Designing a minibinder against an archaeal adenylyltransferase, one variant at a time

A phenylalanine on a surface helix is the most distinctive feature of this site. Its flat, greasy ring sits beside an aspartate and close to a lysine, so a binder has to satisfy oil and charge within a small space. The target is nicotinamide-nucleotide adenylyltransferase from Thermoplasmata, an enzyme that helps make NAD. The binder is an 85-residue minibinder with an N-terminal loop followed by helices.

Target sequence: MNALFIGRFQPFHNGHLKVIEEASKHYKIIIIGIGSSQYSNTIENPFSDIERKFMIDKTLKERKIKNYKIIFIPDIHNPPKWVDHVLTIFSDFDIVLSNNDFTGKLFSEKGFIVKKTLLYNKERYSGKIIRNKIMKNEMWEELVPKEVFNFIKSKNGEERIRSLSR
Starting binder sequence: GKFDFGDLGMSPEILKKLNLAEKKQVLENFKAWLAWAEKIIRELEAAGKTDSKMYKDARDMYEDVLEAYEELLARYERMKATGEQ

Predicted structure:
Amino acid sequence: MNALFIGRFQPFHNGHLKVIEEASKHYKIIIIGIGSSQYSNTIENPFSDIERKFMIDKTLKERKIKNYKIIFIPDIHNPPKWVDHVLTIFSDFDIVLSNNDFTGKLFSEKGFIVKKTLLYNKERYSGKIIRNKIMKNEMWEELVPKEVFNFIKSKNGEERIRSLSR
Amino acid sequence: GKFDFGDLGMSPEILKKLNLAEKKQVLENFKAWLAWAEKIIRELEAAGKTDSKMYKDARDMYEDVLEAYEELLARYERMKATGEQ
Repeated sequence: MNALFIGRFQPFHNGHLKVIEEASKHYKIIIIGIGSSQYSNTIENPFSDIERKFMIDKTLKERKIKNYKIIFIPDIHNPPKWVDHVLTIFSDFDIVLSNNDFTGKLFSEKGFIVKKTLLYNKERYSGKIIRNKIMKNEMWEELVPKEVFNFIKSKNGEERIRSLSR
Repeated sequence: GKFDFGDLGMSPEILKKLNLAEKKQVLENFKAWLAWAEKIIRELEAAGKTDSKMYKDARDMYEDVLEAYEELLARYERMKATGEQ
């Protein structure tokens, strides 16, 4: 069975990695859906779809995880139609990995099996918390994979995020 | 804002930058979204599940979407009144 895991990955963090590491042991292919893929250089979406894909690819290659595919899922701003939108992009999956009850409800109403991921500390691992720590010049290195940290440093991504908040 | 819109293909930060036609379309999408949220709320109330996490989250979703809708509607009406496209 193939599994779908959607997130914005702004940025990809250790909570995301834990989900993918566990899922890679149980499913044939993990479909990683990068949401809000059309947006970049904004407060909530500082990194582009290709930058986010690069950070994920680099991290998973280092961990020798090969059974995945990345897709891009642009926003349509229409949640009741969102599952149909996803299916027009990619439909070769059986399982949806989500802890969002409304995402789960939408997919289950279309006949997909929805599985909750392993609990991880959302108060510690979230894109919003990491972006806020960067804006306040607080420590964030331990919240992300080293490959993500190195990429963001190499692209002056901290200053990008700070300048967007000004 | 208590509700995380990002899990449903929605980015509130860009709504004010939409042109007139795009704002109109998103307003119609928000009406459908509010109806969907209200249906979930009513179903949970009828089932006696008003102390569930899903009920609290559905109420939070409804309130946040309604606030976003009202803000977007106000911006849309101002654009119409000024002739901005």

The phenylalanine is target Phe102, and its charged neighbours are Asp101 and Lys105. In the starting model, binder residues from the loop, helix 2 and helix 3 surround it. The binder's loop and helix 1 also reach target loops around Thr42 to Asn45 and Asp75 to Asn78.

Every structure here is modelled, and every effect is read from a structure prediction model's score of the interface, not from an experiment. Whether any of these designs really binds is unknown. Each variant is compared with the parent, the best design so far.

1. Problem: What happens with phenylalanine in place of Glu43, on the binder's helix 2? Solution: The mutation is predicted to be strongly harmful, and the parent stays. Glu43 makes only slight contact with target Lys105, its opposite in charge. The variant has no reliably predicted placement on the target. Phenylalanine cannot offer lysine a negative charge, which may contribute, but so light a contact does not explain so large a drop.

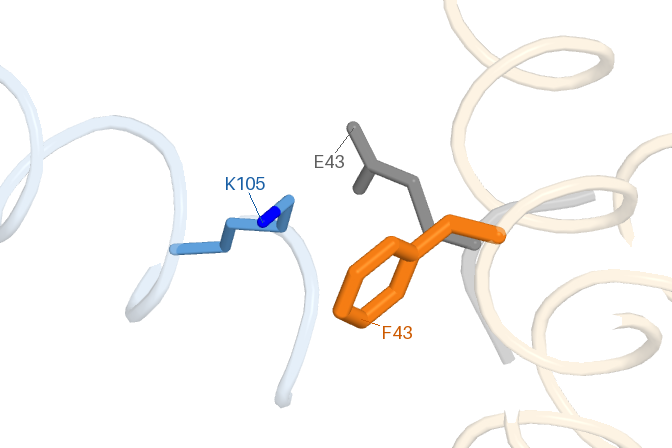
Phenylalanine in place of Glu43, laid onto the parent's pose near target Lys105, with the old side chain gray, the new one orange and the target blue. Throughout, dashed lines are the polar contacts of just the one model drawn; the description keeps to bonds found in a majority of the models.

2. Problem: Does the loop residue Ser11 need its hydroxyl, or will alanine in place of Ser11 do? Solution: This mutation is predicted to be neutral, so the parent is unchanged. Ser11 hydrogen-bonds to target Ser36 and Asp75 and touches Tyr39. Alanine keeps the Tyr39 contact, and its backbone hydrogen-bonds to Asp75 and His77. The remaining backbone bonds probably make up for the lost hydroxyl.

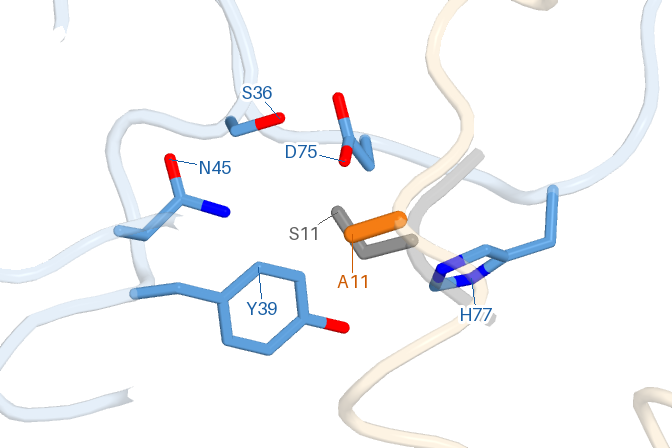
Alanine in place of Ser11, with target Ser36, Tyr39, Asn45, Asp75 and His77.

3. Problem: Can isoleucine in place of Leu15, on helix 1, change anything by shape alone? Solution: Predicted binding is about the same, and the parent is kept. Both side chains only graze target His77. Nearby, binder Asn29 gains contact with His77 and Trp36 with Pro80, while Ile14 loses His77. Two greasy side chains of equal size at the edge of the interface would be expected to behave alike.

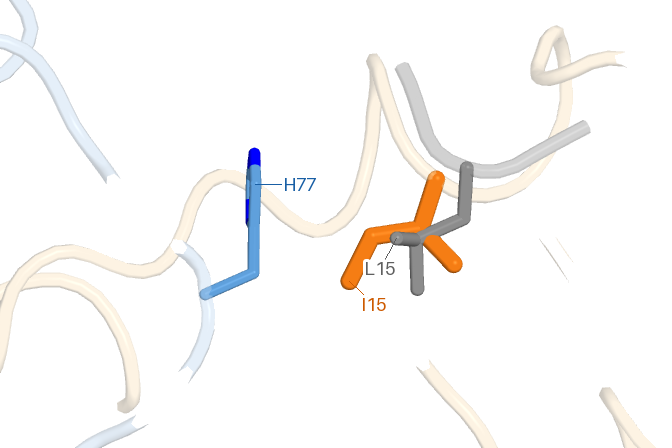
Isoleucine in place of Leu15, beside target His77.

4. Problem: How does the site respond to asparagine in place of Met54, on helix 3? Solution: The variant is predicted to bind far worse, and the parent stands. Met54 lies against target Asp101 and Phe102, whereas the asparagine variant has no dependable pose. Asparagine is polar and likely makes a poor partner for the greasy ring of Phe102.

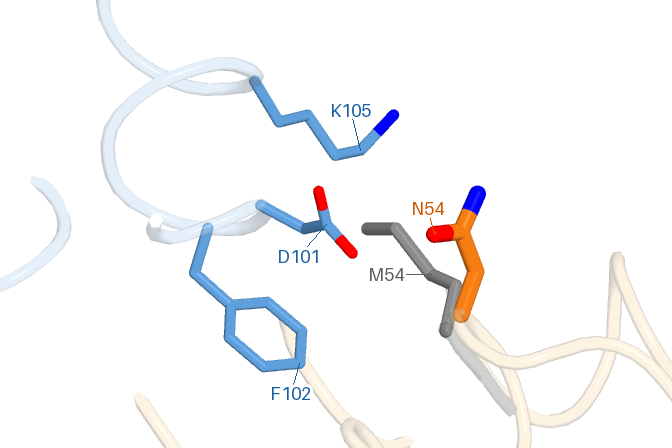
Asparagine in place of Met54, laid onto the parent's pose, with target Asp101, Phe102 and Lys105.

5. Problem: What if two helix positions become valine together, with valine in place of Trp33 on helix 2 and valine in place of Ala58 on helix 3? Solution: The pair is a much poorer predicted binder, and neither mutation is carried forward. Trp33 rests on target Pro79 and Ala58 on Phe102; with both changed, the model no longer places the binder convincingly. Valine gives up the broad aromatic surface at 33 and adds bulk at 58. Either could be at fault, and this variant cannot separate them.

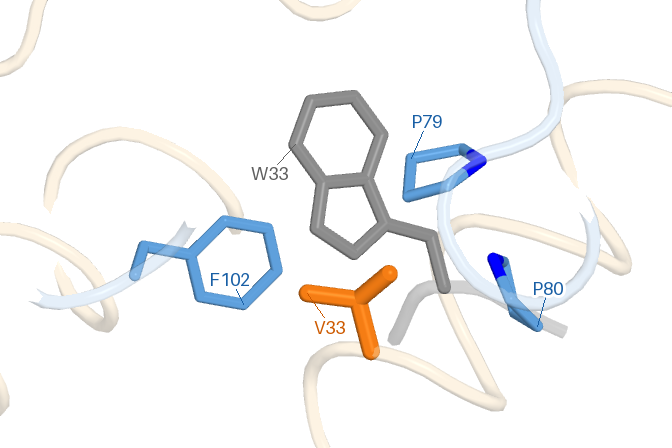
Valine in place of Trp33, with target Pro79, Pro80 and Phe102.

6. Problem: Can the binder lose two negative charges at once, through tyrosine in place of Asp7 in the loop and valine in place of Asp57 on helix 3? Solution: Predicted binding is far weaker, so the parent remains. Asp7 hydrogen-bonds to target Asn100, and its backbone does the same with Thr103. Asp57 touches Phe102 but sits near the like-charged Asp101. No trustworthy pose survives the double change. Losing the polar partner of Asn100 may matter, though the blame cannot be divided here.

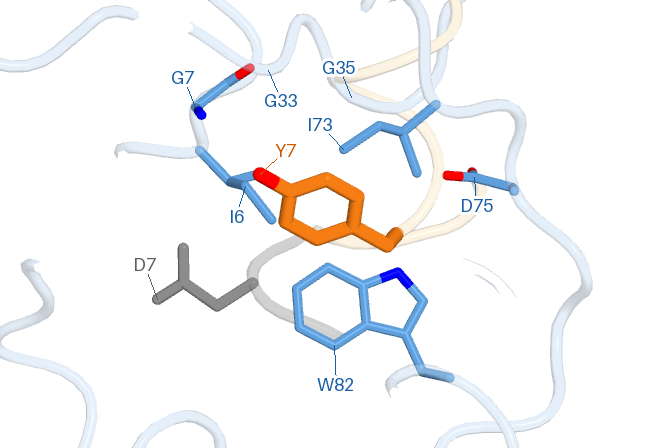
Tyrosine in place of Asp7, laid onto the parent's pose, with target Ile6, Gly7, Gly33, Gly35, Ile73, Asp75 and Trp82.

7. Problem: If the charge stays but the side chain grows, is glutamate in place of Asp7 tolerated? Solution: It is predicted to be harmless but no improvement, and the parent is retained. The contacts with target Asn100 disappear. Glu7 instead hydrogen-bonds to Ser98 and Thr103, and its backbone to Trp82. The longer acid apparently finds new polar partners in exchange for the old one.

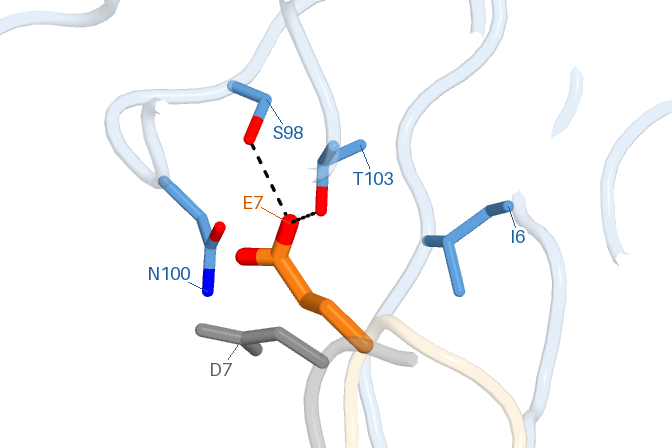
Glutamate in place of Asp7, with target Ile6, Ser98, Asn100 and Thr103.

8. Problem: Asp57 on helix 3 carries a negative charge; does the small, neutral serine in place of Asp57 suit the site? Solution: The mutation is predicted to be severely deleterious, and the parent holds. Asp57 touches target Phe102 and lies near Asp101, whose matching charge should repel it. Removing that repulsion ought to help, yet the serine variant has no reliable pose. The contacts do not explain this result.

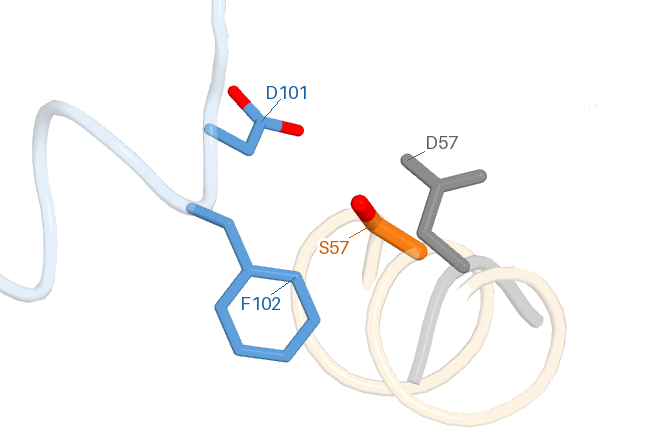
Serine in place of Asp57, with target Asp101 and Phe102.

9. Problem: Would a greasy side chain, leucine in place of Asp57, make a better neighbour for an aromatic ring? Solution: No; it is predicted to bind much worse, and the parent is unaltered. Asp57's contact with target Phe102 and its closeness to Asp101 give way to an uncertain placement. Leucine should suit Phe102 on chemistry alone, so the aspartate may serve the binder in some way these contacts do not show.

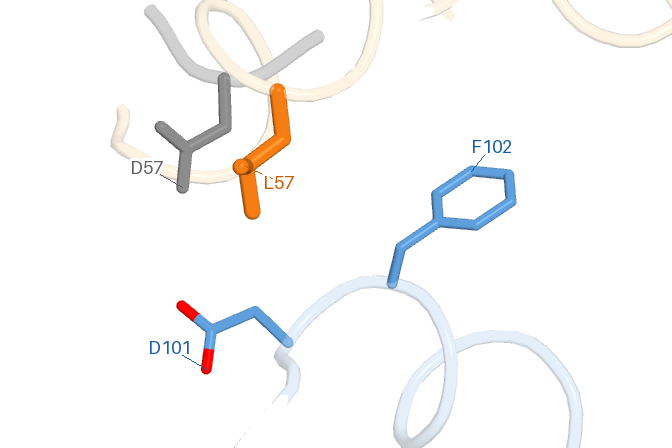
Leucine in place of Asp57, with target Asp101 and Phe102.

10. Problem: What do tyrosine in place of Glu13, on helix 1, and valine in place of Ala58, on helix 3, do together? Solution: Together they are predicted to be very harmful, and the parent stays in place. Glu13 hydrogen-bonds to target Thr42 and Asn45 and to the backbone of Ile43 and Glu44, while Ala58 meets Phe102. The variant's pose cannot be trusted. Tyrosine lacks the acid's charge and probably cannot replace all those bonds, but the valine is an equally open suspect.

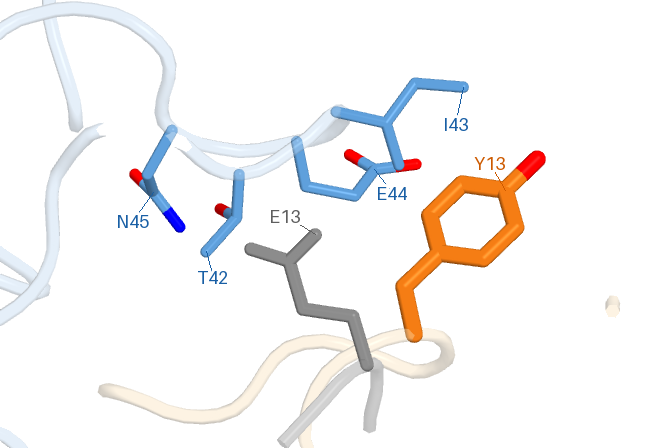
Tyrosine in place of Glu13, with target Thr42, Ile43, Glu44 and Asn45.

11. Problem: Does a branched greasy side chain, isoleucine in place of Asp57, fare any differently from leucine? Solution: It is also a far poorer predicted binder, leaving the parent as it was. Once more, the contact with target Phe102 beside Asp101 is replaced by no dependable pose. Serine, leucine and isoleucine each fail alone in the predictions. All three lack the negative charge, which may be what the binder needs here, although nothing on the target side shows why.

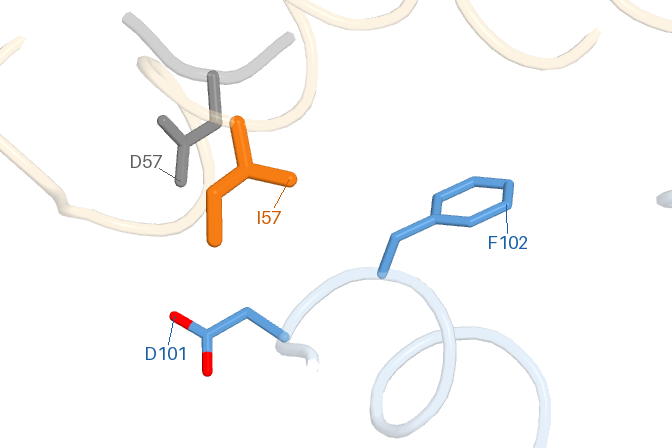
Isoleucine in place of Asp57, with target Asp101 and Phe102.

12. Problem: Can the N-terminal loop take alanine in place of Gly6 together with isoleucine in place of Asp7? Solution: Predicted binding is much weaker, and the parent is kept. Gly6 only brushes target Arg8, but Asp7 bonds to Asn100 and Thr103. Neither new residue holds a steady contact. Binder Met10 also loses His77, and Ser11 loses its hydrogen bonds to Ser36 and Asp75. Isoleucine cannot form Asp7's side-chain hydrogen bond, a likely part of the loss, but the effect of alanine is not isolated.

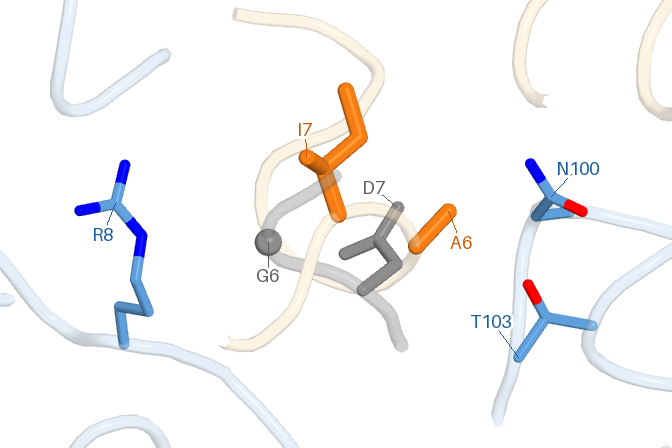
Isoleucine in place of Asp7 and alanine in place of Gly6, with target Arg8, Asn100 and Thr103.

13. Problem: How do two larger side chains fare, tyrosine in place of Ser11 in the loop and arginine in place of Met54 on helix 3? Solution: The double variant is predicted to be highly deleterious, and the parent survives. Ser11's bonds to target Ser36 and Asp75 and Met54's contact with Asp101 and Phe102 are replaced by no credible pose. Arginine could in principle pair with Asp101, but its charge likely suits Phe102 poorly. The share due to tyrosine is unknown.

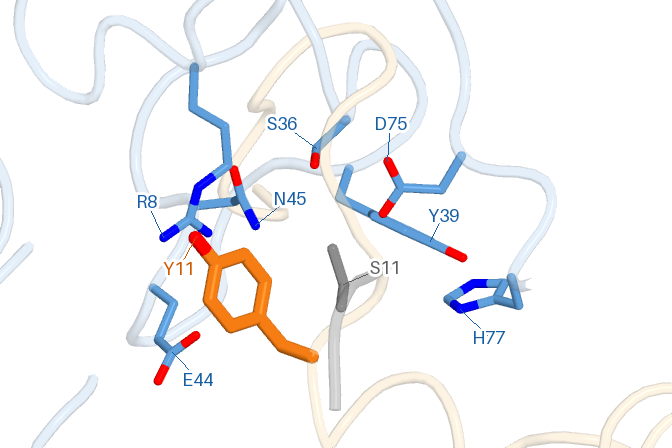
Tyrosine in place of Ser11, laid onto the parent's pose, with target Arg8, Ser36, Tyr39, Glu44, Asn45, Asp75 and His77.

14. Problem: Phe3 sits near the start of the loop; what follows from arginine in place of Phe3? Solution: The mutation is predicted to be strongly beneficial, and this variant becomes the new parent. Phe3 touches target Phe102, while Arg3 has no steady contact at all. The pose shifts: binder Phe5 now meets Pro79, Trp82 and Phe102, and Asp7 loses Asn100 and Thr103. Arginine is at ease in water, so it may free the greasy surface for Phe5, but its own contacts explain nothing.

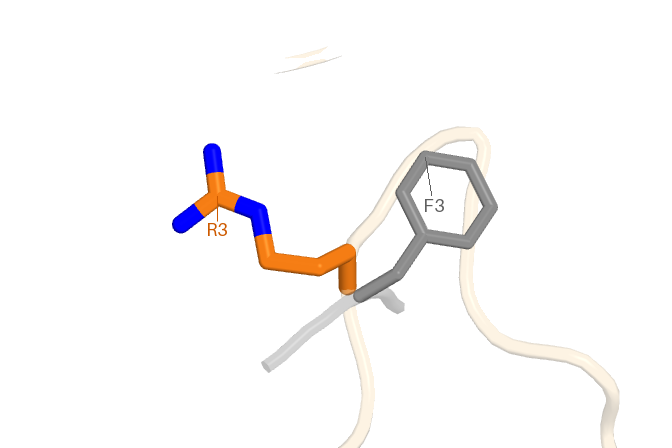
Arginine in place of Phe3, with the old binder laid onto the new pose and no target residue close enough to be drawn.

15. Problem: Can two new acids help this parent, with aspartate in place of Ser11 in the loop and aspartate in place of Ala32 on helix 2? Solution: The pair is predicted to be helpful, by a plain margin, and both mutations enter the parent. Ser11 and Ala32 had only faint contacts. Asp11 now touches target Tyr39 and Thr42 and hydrogen-bonds to Thr42 and Asn45; Asp32 hydrogen-bonds to Asn78 and forms a salt bridge with Lys81. The pose shifts again, and Phe5 loses Pro79, Trp82 and Leu106. The new polar and charged pairs plausibly outweigh that, though neither mutation is tested alone.

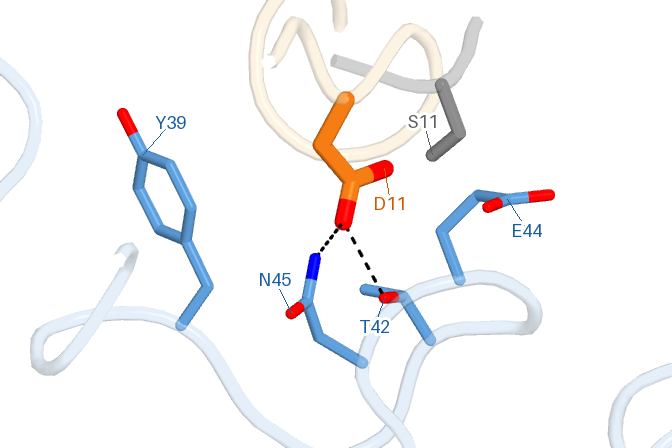
Aspartate in place of Ser11, with the old binder laid onto the new pose and target Tyr39, Thr42, Glu44 and Asn45.

16. Problem: Are two acids dispensable, given asparagine in place of Asp7 in the loop and alanine in place of Glu13 on helix 1? Solution: The double change is predicted to be neutral, and the parent is not replaced. Asp7 touches target Ile6 and Trp82; Asn7 keeps both and hydrogen-bonds to the backbone of Ile6. Glu13 touches Thr42 and Ile43 and bonds to the backbone of Ile43, but Ala13 keeps only Thr42. The gain at 7 may offset the loss at 13.

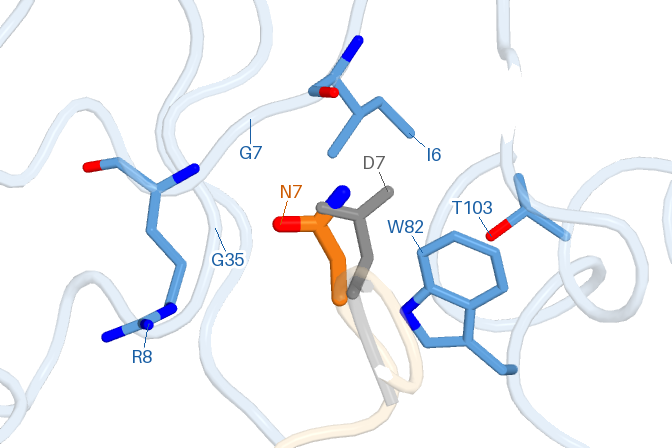
Asparagine in place of Asp7, with target Ile6, Gly7, Arg8, Gly35, Trp82 and Thr103.

The best design overall is therefore the parent from variant 15, with Arg3, Asp11 and Asp32. Its predicted binding is far stronger than that of the start.

Final binder sequence: GKRDFGDLGMDPEILKKLNLAEKKQVLENFKDWLAWAEKIIRELEAAGKTDSKMYKDARDMYEDVLEAYEELLARYERMKATGEQ

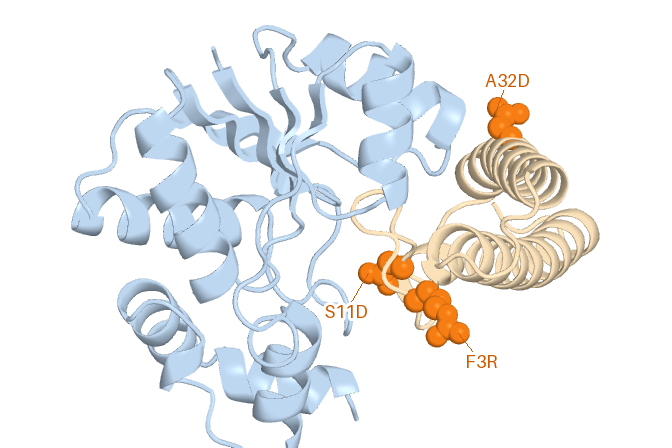
The whole final complex, with the target pale blue, the binder pale orange and the side chains that differ from the start shown as orange spheres.

What this target wants from a binder

The predictions favor a greasy surface around target Phe102. Met54 is the best-supported part of it: asparagine there is harmful alone, and arginine fails as part of a pair. Trp36, Ile40 and Met61 also touch Phe102 in the final model but are never varied. Keeping Trp33 against Pro79 and a small alanine at 58 is the cautious choice, since valine at these positions appears only in failed pairs.

Asp57 is best left alone. Every replacement tried is predicted to be harmful, even though Asp101 is nearby and the contacts give no clear reason. Glu43 also looks worth keeping, at least over phenylalanine.

Around the edge, the predictions favor polar and acidic side chains. Asp32 pairs with Lys81 and Asp11 with Thr42 and Asn45, a benefit shown only for the two together. Position 7 accepts glutamate, and asparagine in a neutral pair, while tyrosine and isoleucine there appear only in failed pairs. Glu13 may be replaceable by alanine, but tyrosine is doubtful. At position 3, arginine is strongly preferred to phenylalanine.

What to avoid, then, is polarity at 54, any loss of the acid at 57, and the assumption that another greasy residue near Phe102 must help.